The target was a CUB domain-containing protein from Laurasiatheria, possibly a single domain of it.

Target sequence: MKLGSAILWALLLSTATLVSGAWNRRSRSCGGVLRDPPGKIFNSDGPQKDCVWTIKVKPHFHVVLAIPPLNLSCGKEYVELLDGPPGSEIIGKICGGISLVFRSSSNIATIKYLRTSGQRASPFHIYYYADPEGKWPGIGTRSWALPCSCLAVWGMGMRLCP

Starting minibinder: QEFPSYEERLEQFLEALRNPEYIKNLPIGEEAIFFEVEESEEAAKEALKRAQEAFEEVRKKHPELLKNYRVRARKSKKSGRYYIFLTVEE

Backbone model:
């Protein structure tokens, strides 16, 4: 049996282990203030029905959210997006089915997750980054790399980040 | 892998508007599903027209399910950006 095959299997297992470790860290957060773009938020099941994340970037930057299709139980759980701190204008509510990009008007954006009583929270992630002040570059014509919490695999490209 | 482009995201939104089972399970309220239009008021009017045409096709096929649903546009007072959204009106 070739030694190269055994090494390849070991590398694949190590990669899967690192991905699993990132998942475990997500279960400890229901909301908070996030200041270190780029990054992502995770939602996981827990005792709290409502979770509020406020993303605050440097002055003269904007928050950009990249929201992959969420897989929420529509009608029973949803995400509100706010342009600013909590209490700001609600831009909309989503539960999944589409990909969205949102750029805040200031350096603050808020994501609020809500669910009905008894509903188990569906896992999801939303990516955030800072974008410098100035003319909007036309997000539809620009490729945005999804932020990756798997720093150890950065050289392998974004398509390997769970 | 790159995040979907504006046109790809718009097409996903239009397809969601054509799916009656998806629509009936959306959150209750005026802003049940939305799409942020980039650039200009003219682009917002064109996107709204496409969204209304897509939705009217499915509403005509499912009139009892979708009779109170509407596709609207909104301009944010804070950012000046336009959003296309599906809402329930009485």
């Amino acid at each position: 049996m070739k030694l190269g095959s055994a090494i390849l299997w070991a590398l694949l297992l190590s990669t899967a282990t690192l991905v699993s470790g990132a998942w475990n860290r997500r279960s400890r957060s229901c909301g908070g203030v996030l200041r270190d773009p780029p990054g992502k938020i995770f939602n996981s099941d827990g005792p709290q029905k409502d979770c509020v994340w406020t993303i605050k970037v440097k002055p003269h930057f904007h928050v950009v959210l990249a929201i992959p299709p969420l897989n929420l139980s529509c009608g029973k759980e949803y995400v509100e997006l706010l342009d600013g701190p909590p209490g700001s204008e609600i831009i909309g509510k989503i539960c999944g089915g589409i990909s969205l990009v949102f750029r805040s008007s200031s350096n603050i954006a808020t994501i609020k997750y809500l669910r009905t009583s008894g509903q188990r929270a569906s896992p999801f992630h939303i990516y955030y980054y800072a974008d410098p002040e100035g003319k909007w570059p036309g997000i539809g014509t620009r490729s945005w790399a999804l932020p990756c919490s798997c720093l150890a695999v950065w050289g392998m490209g974004m398509r390997l980040c769970p | 892998q790159e995040f979907p482009s504006y046109e790809e995201r718009l097409e996903q939104f239009l397809e969601a508007l054509r799916n009656p089972e998806y629509i009936k399970n959306l959150p209750i309220g005026e802003e049940a599903i939305f799409f942020e239009v980039e650039e200009s008021e003219e682009a917002a009017k064109e996107a709204l027209k496409r969204a209304q045409e897509a939705f009217e096709e499915v509403r005509k096929k499912h009139p009892e399910l979708l009779k109170n649903y509407r596709v609207r546009a909104r301009k944010s007072k804070k950012s000046g950006r336009y959003y296309i959204f599906l809402t329930v009106e009485e």

All structures and effects described here were predicted, not measured, and may not reflect real binding.

Step 1 made Phe3Leu and Arg9Ile in the binder. Phe3, in the N-terminal loop, had rested against target Ala66, Ile67, Pro68, Ser99, Leu100, Val101 and Leu146, with a backbone hydrogen bond to Trp144. Arg9, in the first helix, had lain along target Ser99 to Val101. Predicted binding went sharply downward. The variant could not be placed reliably, perhaps because the smaller side chains covered too little of this largely nonpolar surface.

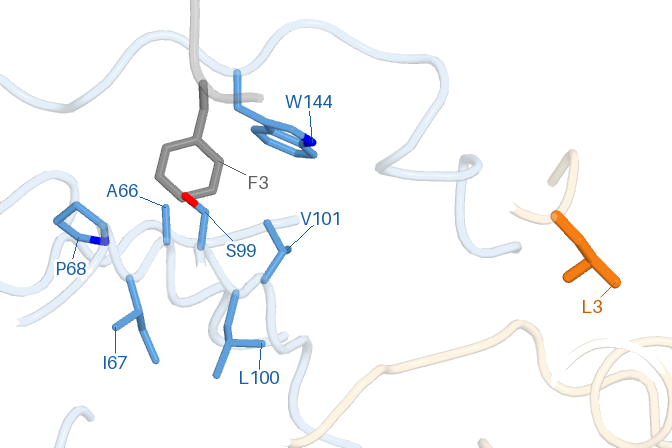
Phe3Leu overlaid on the earlier pose near target Ala66 to Pro68, Ser99 to Val101 and Trp144, with the old side chain gray, the new one orange and target residues blue. These views use one predicted model apiece and draw its polar contacts as dashes; the text follows the consensus of the predictions, so the two can differ.

Step 2 paired Gln12Glu with Glu38Gly. Binder Gln12 had touched target Ile98 and hydrogen-bonded to Ser99, while Glu38 had met Ile139 and the Gly140 backbone. The pair was predicted to be highly unfavorable for binding. Glu12 kept only Ile98, Gly38 made no lasting contact, and the binder shifted, taking Phe3 off target Ala66 to Pro68. Glutamate lacks glutamine's hydrogen-bond donor, which may explain the lost bonds to Ser99.

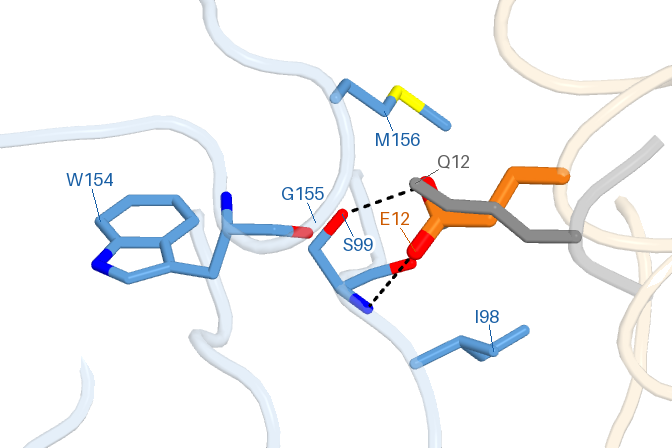
Gln12Glu with target Ile98, Ser99 and Trp154 to Met156.

Step 3 tried Phe3Ala and Gln12Asn, at the binder's ring beside target Val101 and its amide bonded to Ser99. The modelled interface became much weaker. No dependable pose emerged. Alanine presumably left the ring's site empty, and asparagine may have fallen short of Ser99.

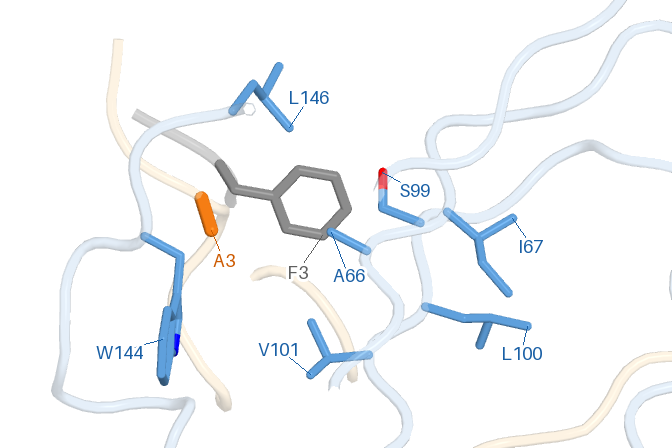
Phe3Ala overlaid on the earlier pose near target Ala66, Ile67, Val101, Trp144 and Leu146.

Step 4 combined Arg9Asn and Phe34Pro. Binder Arg9 had covered target Ser99 to Val101, and Phe34, in the first strand, had contacted Leu81, Ile91, Gly92, Ile94 and Leu100. The variant was strongly affinity-reducing in the prediction. Its position on the target was uncertain. Proline probably disrupted the strand as well as removing a ring, and asparagine lacks arginine's reach.

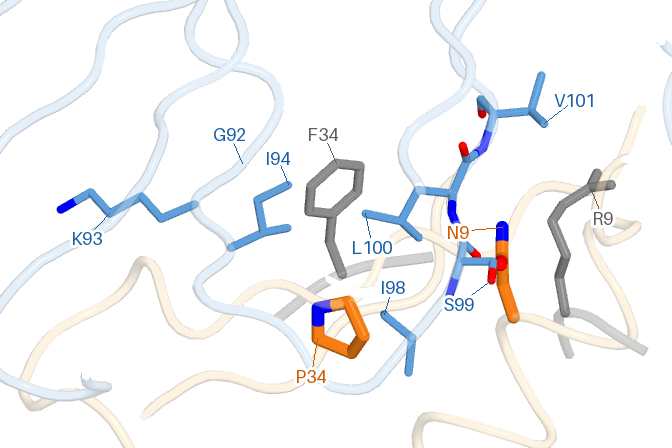
Phe34Pro and Arg9Asn overlaid on the earlier pose near target Gly92 to Ile94 and Ile98 to Val101.

Step 5 altered the binder by Gln1Gly and Phe85Tyr, at its N-terminus and in its third strand. Neither old residue had touched the target consistently. The predicted grip tightened, and both substitutions entered the baseline. Tyr85 lay against target Ile91 and hydrogen-bonded to its backbone, while Gly1 grazed Leu146. Binder Arg74 lost its own bond to Ile91, and Asn25 left target Cys74. The added hydroxyl plausibly helped, though its share was not isolated.

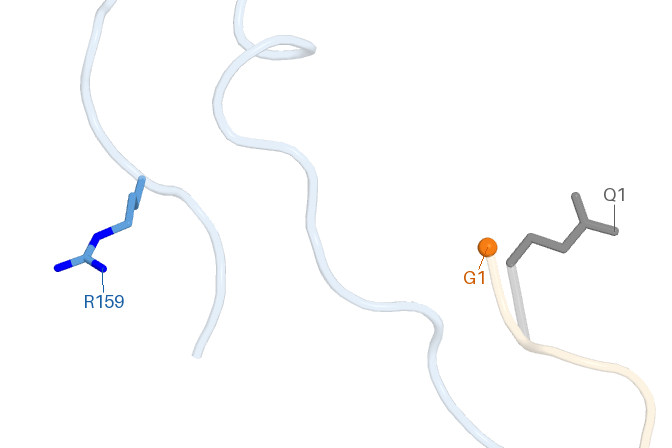
Gln1Gly with target Arg159.

Step 6 introduced Gly1Glu and Phe3Met. Binder Gly1 had skimmed target Leu146, and Phe3 had occupied its site between Pro68, Val101 and Trp144. Computed binding fell steeply. No reliable pose was found. Like leucine and alanine, methionine may have been a poor substitute for a flat ring, although Glu1 could have contributed.

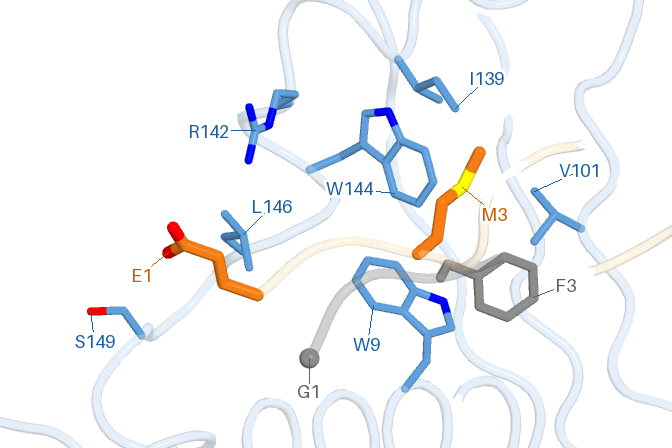
Phe3Met and Gly1Glu with target Val101, Ile139, Arg142, Trp144 and Leu146.

Step 7 made Lys77Asn and Tyr85Trp. Binder Lys77 had no regular target partner, whereas Tyr85 had both leaned on and bonded to target Ile91. The pair was unfavorable for predicted binding. Asn77 stayed clear of the target, and Trp85 kept the hydrogen bond but lost the packing, even as Glu38 gained contact with target Gly140. The bulkier indole perhaps fitted less well against Ile91.

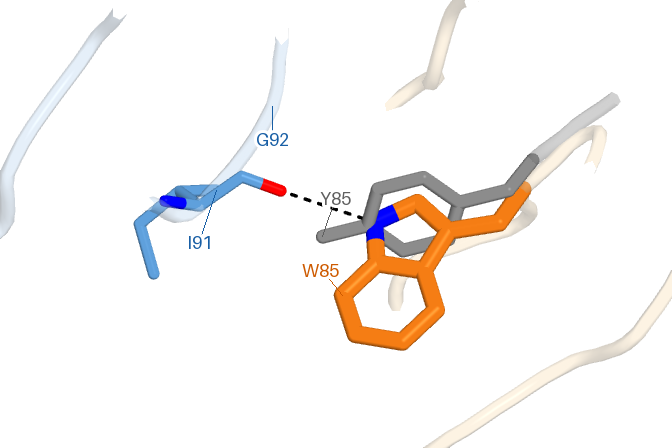
Tyr85Trp with target Ile91 and Gly92.

Step 8 tested Glu7Arg and Tyr22Arg. Binder Glu7 had made no stable contact, while the loop residue Tyr22 had rested on target Gly96 and bonded to its backbone. The interface was expected to become far weaker. Arg7 found no partner, and Arg22 only brushed target Gly97 and Ile98. The pose moved, and Phe3 traded target Ile67, Pro68 and Ser99 for Val64. A ring may have suited the exposed glycine backbone better than a flexible, charged chain.

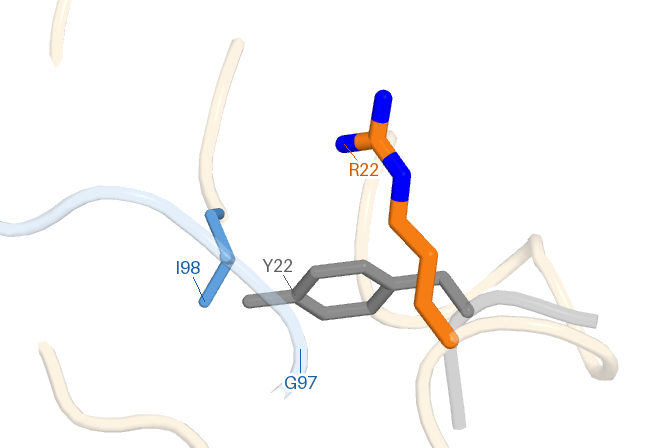
Tyr22Arg near target Gly97 and Ile98, with the old binder overlaid on the new pose.

Step 9 brought in Phe3Trp and Glu31Trp. Binder Phe3 had spanned the patch from target Ala66 to Leu146, and Glu31 had only just reached Lys93. The variant was modelled as affinity-reducing. Trp31 met target Tyr78 and Lys93 to Cys95. Trp3 kept Val101, Trp144 and Leu146 and added Trp154, but left Ala66 to Pro68. The binder moved, and Arg9 came off target Ser99 to Val101. Tryptophan seemed too large to sit as phenylalanine had.

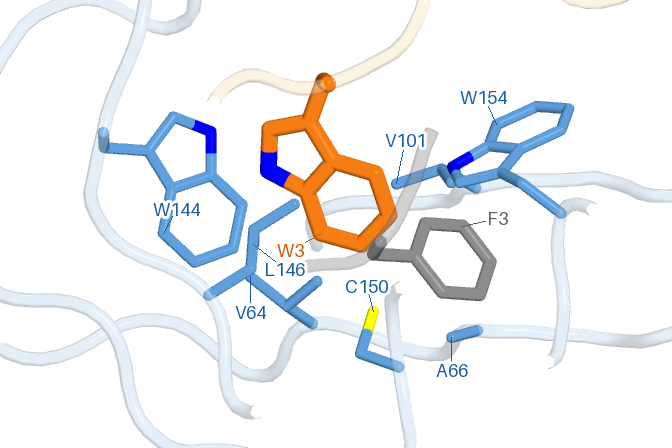
Phe3Trp near target Val101, Trp144, Leu146 and Trp154, with the old binder overlaid on the new pose.

Step 10 changed the binder by Ala32Gln and Val58Gly. Ala32, in the first strand, had lightly touched target Lys93 and Ile94, and Val58, in the second helix, had no persistent contact. The computed grip grew tighter, and both substitutions were carried forward. Gln32 hydrogen-bonded to the backbone of target Cys95 and Gly96, while Gly58 remained out of contact. Binder Ile33 gained target Leu100 as Phe3 lost it, and Tyr22 gave up its bond to Gly96. The long amide reaching exposed backbone was the likelier cause, though it was not tested alone.

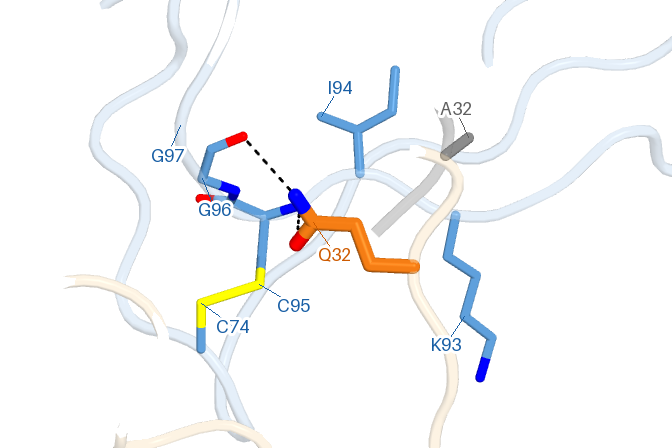
Ala32Gln near target Cys74 and Lys93 to Gly97, with the old binder overlaid on the new pose.

Step 11 paired Glu38Asp with Arg81Asp. In the baseline, binder Glu38 had grazed target Trp136, and Arg81 had sat near the likewise positive target Arg103. Predicted binding dropped sharply. Asp38 skimmed target Gly138 to Gly140, and Asp81 formed no salt bridge or other steady contact. Aspartate may have been too short, but the contacts did not explain so large a loss.

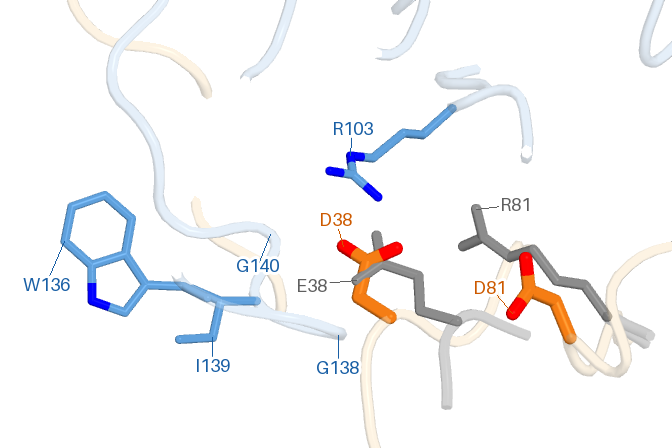
Glu38Asp and Arg81Asp with target Arg103, Trp136 and Gly138 to Gly140.

Step 12 made Phe13Tyr and Glu36Met. Binder Phe13 had pressed on target Ile98, and Glu36 had loosely met Leu100 to Phe102. The substitutions were computed to be unfavorable for binding. Tyr13 hardly reached Ile98, while Met36 settled against target Phe102, Arg103 and Trp136. The pose shifted and Phe3 left target Ala66 to Pro68, which may have cost more than the new packing supplied.

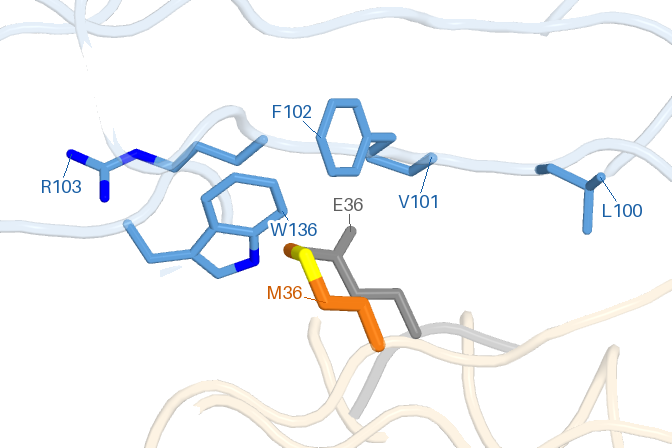
Glu36Met with target Leu100 to Arg103 and Trp136.

Step 13 tried Gly1Gln and Glu36Leu. Binder Gly1 had by then formed a backbone hydrogen bond with target Leu146, and Glu36 still lay loosely by Leu100 to Phe102. The predicted interface became weaker. Gln1 lost that bond, and Leu36 contacted Phe102. In the shifted pose, binder Phe34 gained packing, but Ile33 left target Leu100 and Tyr85 lost its bond to Ile91. As with methionine, a nonpolar residue 36 may have pulled the binder out of place.

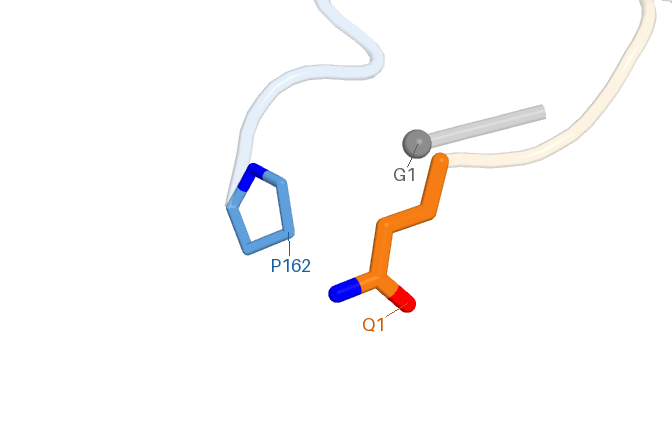
Gly1Gln near target Pro162, with the old binder overlaid on the new pose.

Step 14 combined Glu2Lys and Lys78Arg. Binder Glu2 had brushed target Ser143 to Leu146, and Lys78 had hydrogen-bonded to Asp83 and, through its own backbone, to Glu89. The variant was about affinity-neutral in the prediction, so the baseline stood. Lys2 made the same faint contacts, and Arg78 kept the old bonds and added one to target Ser105. Either long, positive side chain apparently suited this acidic spot.

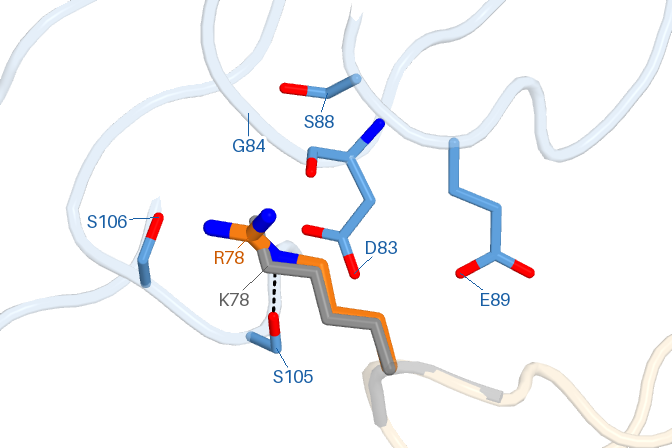
Lys78Arg with target Asp83, Gly84, Glu89 and Ser105.

Step 15 altered the binder by Ile33Leu and Leu65Glu. Ile33 had paired its backbone with target Lys93 and touched Ile94 and Leu100, while Leu65, in the third helix, had no stable target contact. The modelled grip tightened, and both substitutions were kept. Leu33 retained those contacts and added target Gly92, Glu65 stayed out of contact, and binder Glu36 gained a bond to the target's Arg103 backbone. Leucine, branching farther from the backbone, may have fitted the groove better, though Glu65 could have helped indirectly.

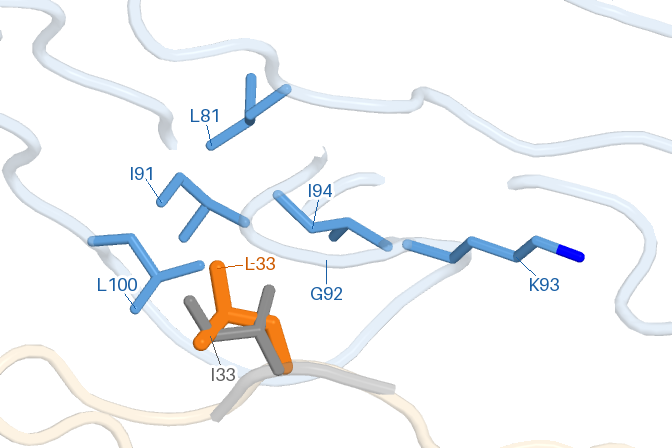
Ile33Leu with target Leu81, Ile91 to Ile94 and Leu100.

This was the best design overall, carrying Gln1Gly, Ala32Gln, Ile33Leu, Val58Gly, Leu65Glu and Phe85Tyr. It was predicted to bind far better than the start, with a confidently modelled interface.

Final sequence: GEFPSYEERLEQFLEALRNPEYIKNLPIGEEQLFFEVEESEEAAKEALKRAQEAFEEGRKKHPEELKNYRVRARKSKKSGRYYIYLTVEE

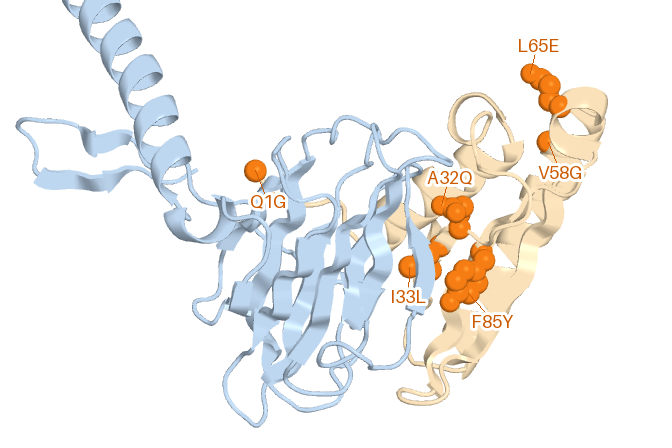
The final complex, with the target pale blue, the binder pale orange and side chains that differ from the start as orange spheres.

Because substitutions came in pairs, preferences at single positions remained inferences. The predictions favored binder Phe3 in the nonpolar site around target Ala66 to Pro68, Val101 and Trp144, with glycine at position 1. Along target Ile98 to Val101, they favored the binder's long Arg9, hydrogen-bonding Gln12 and nonpolar Phe13. Against target Ile91 to Cys95, they favored an intact binder strand with an amide at 32, leucine at 33 and phenylalanine at 34, supported by Tyr85 bonding to the Ile91 backbone. At the rim, they favored keeping binder Tyr22, Glu36, Glu38 and Arg81, and accepted lysine or arginine at 78. Variants fared worse when they replaced Phe3, put proline in the strand, shortened the long polar side chains, made position 36 nonpolar or added tryptophan bulk, even where new contacts appeared.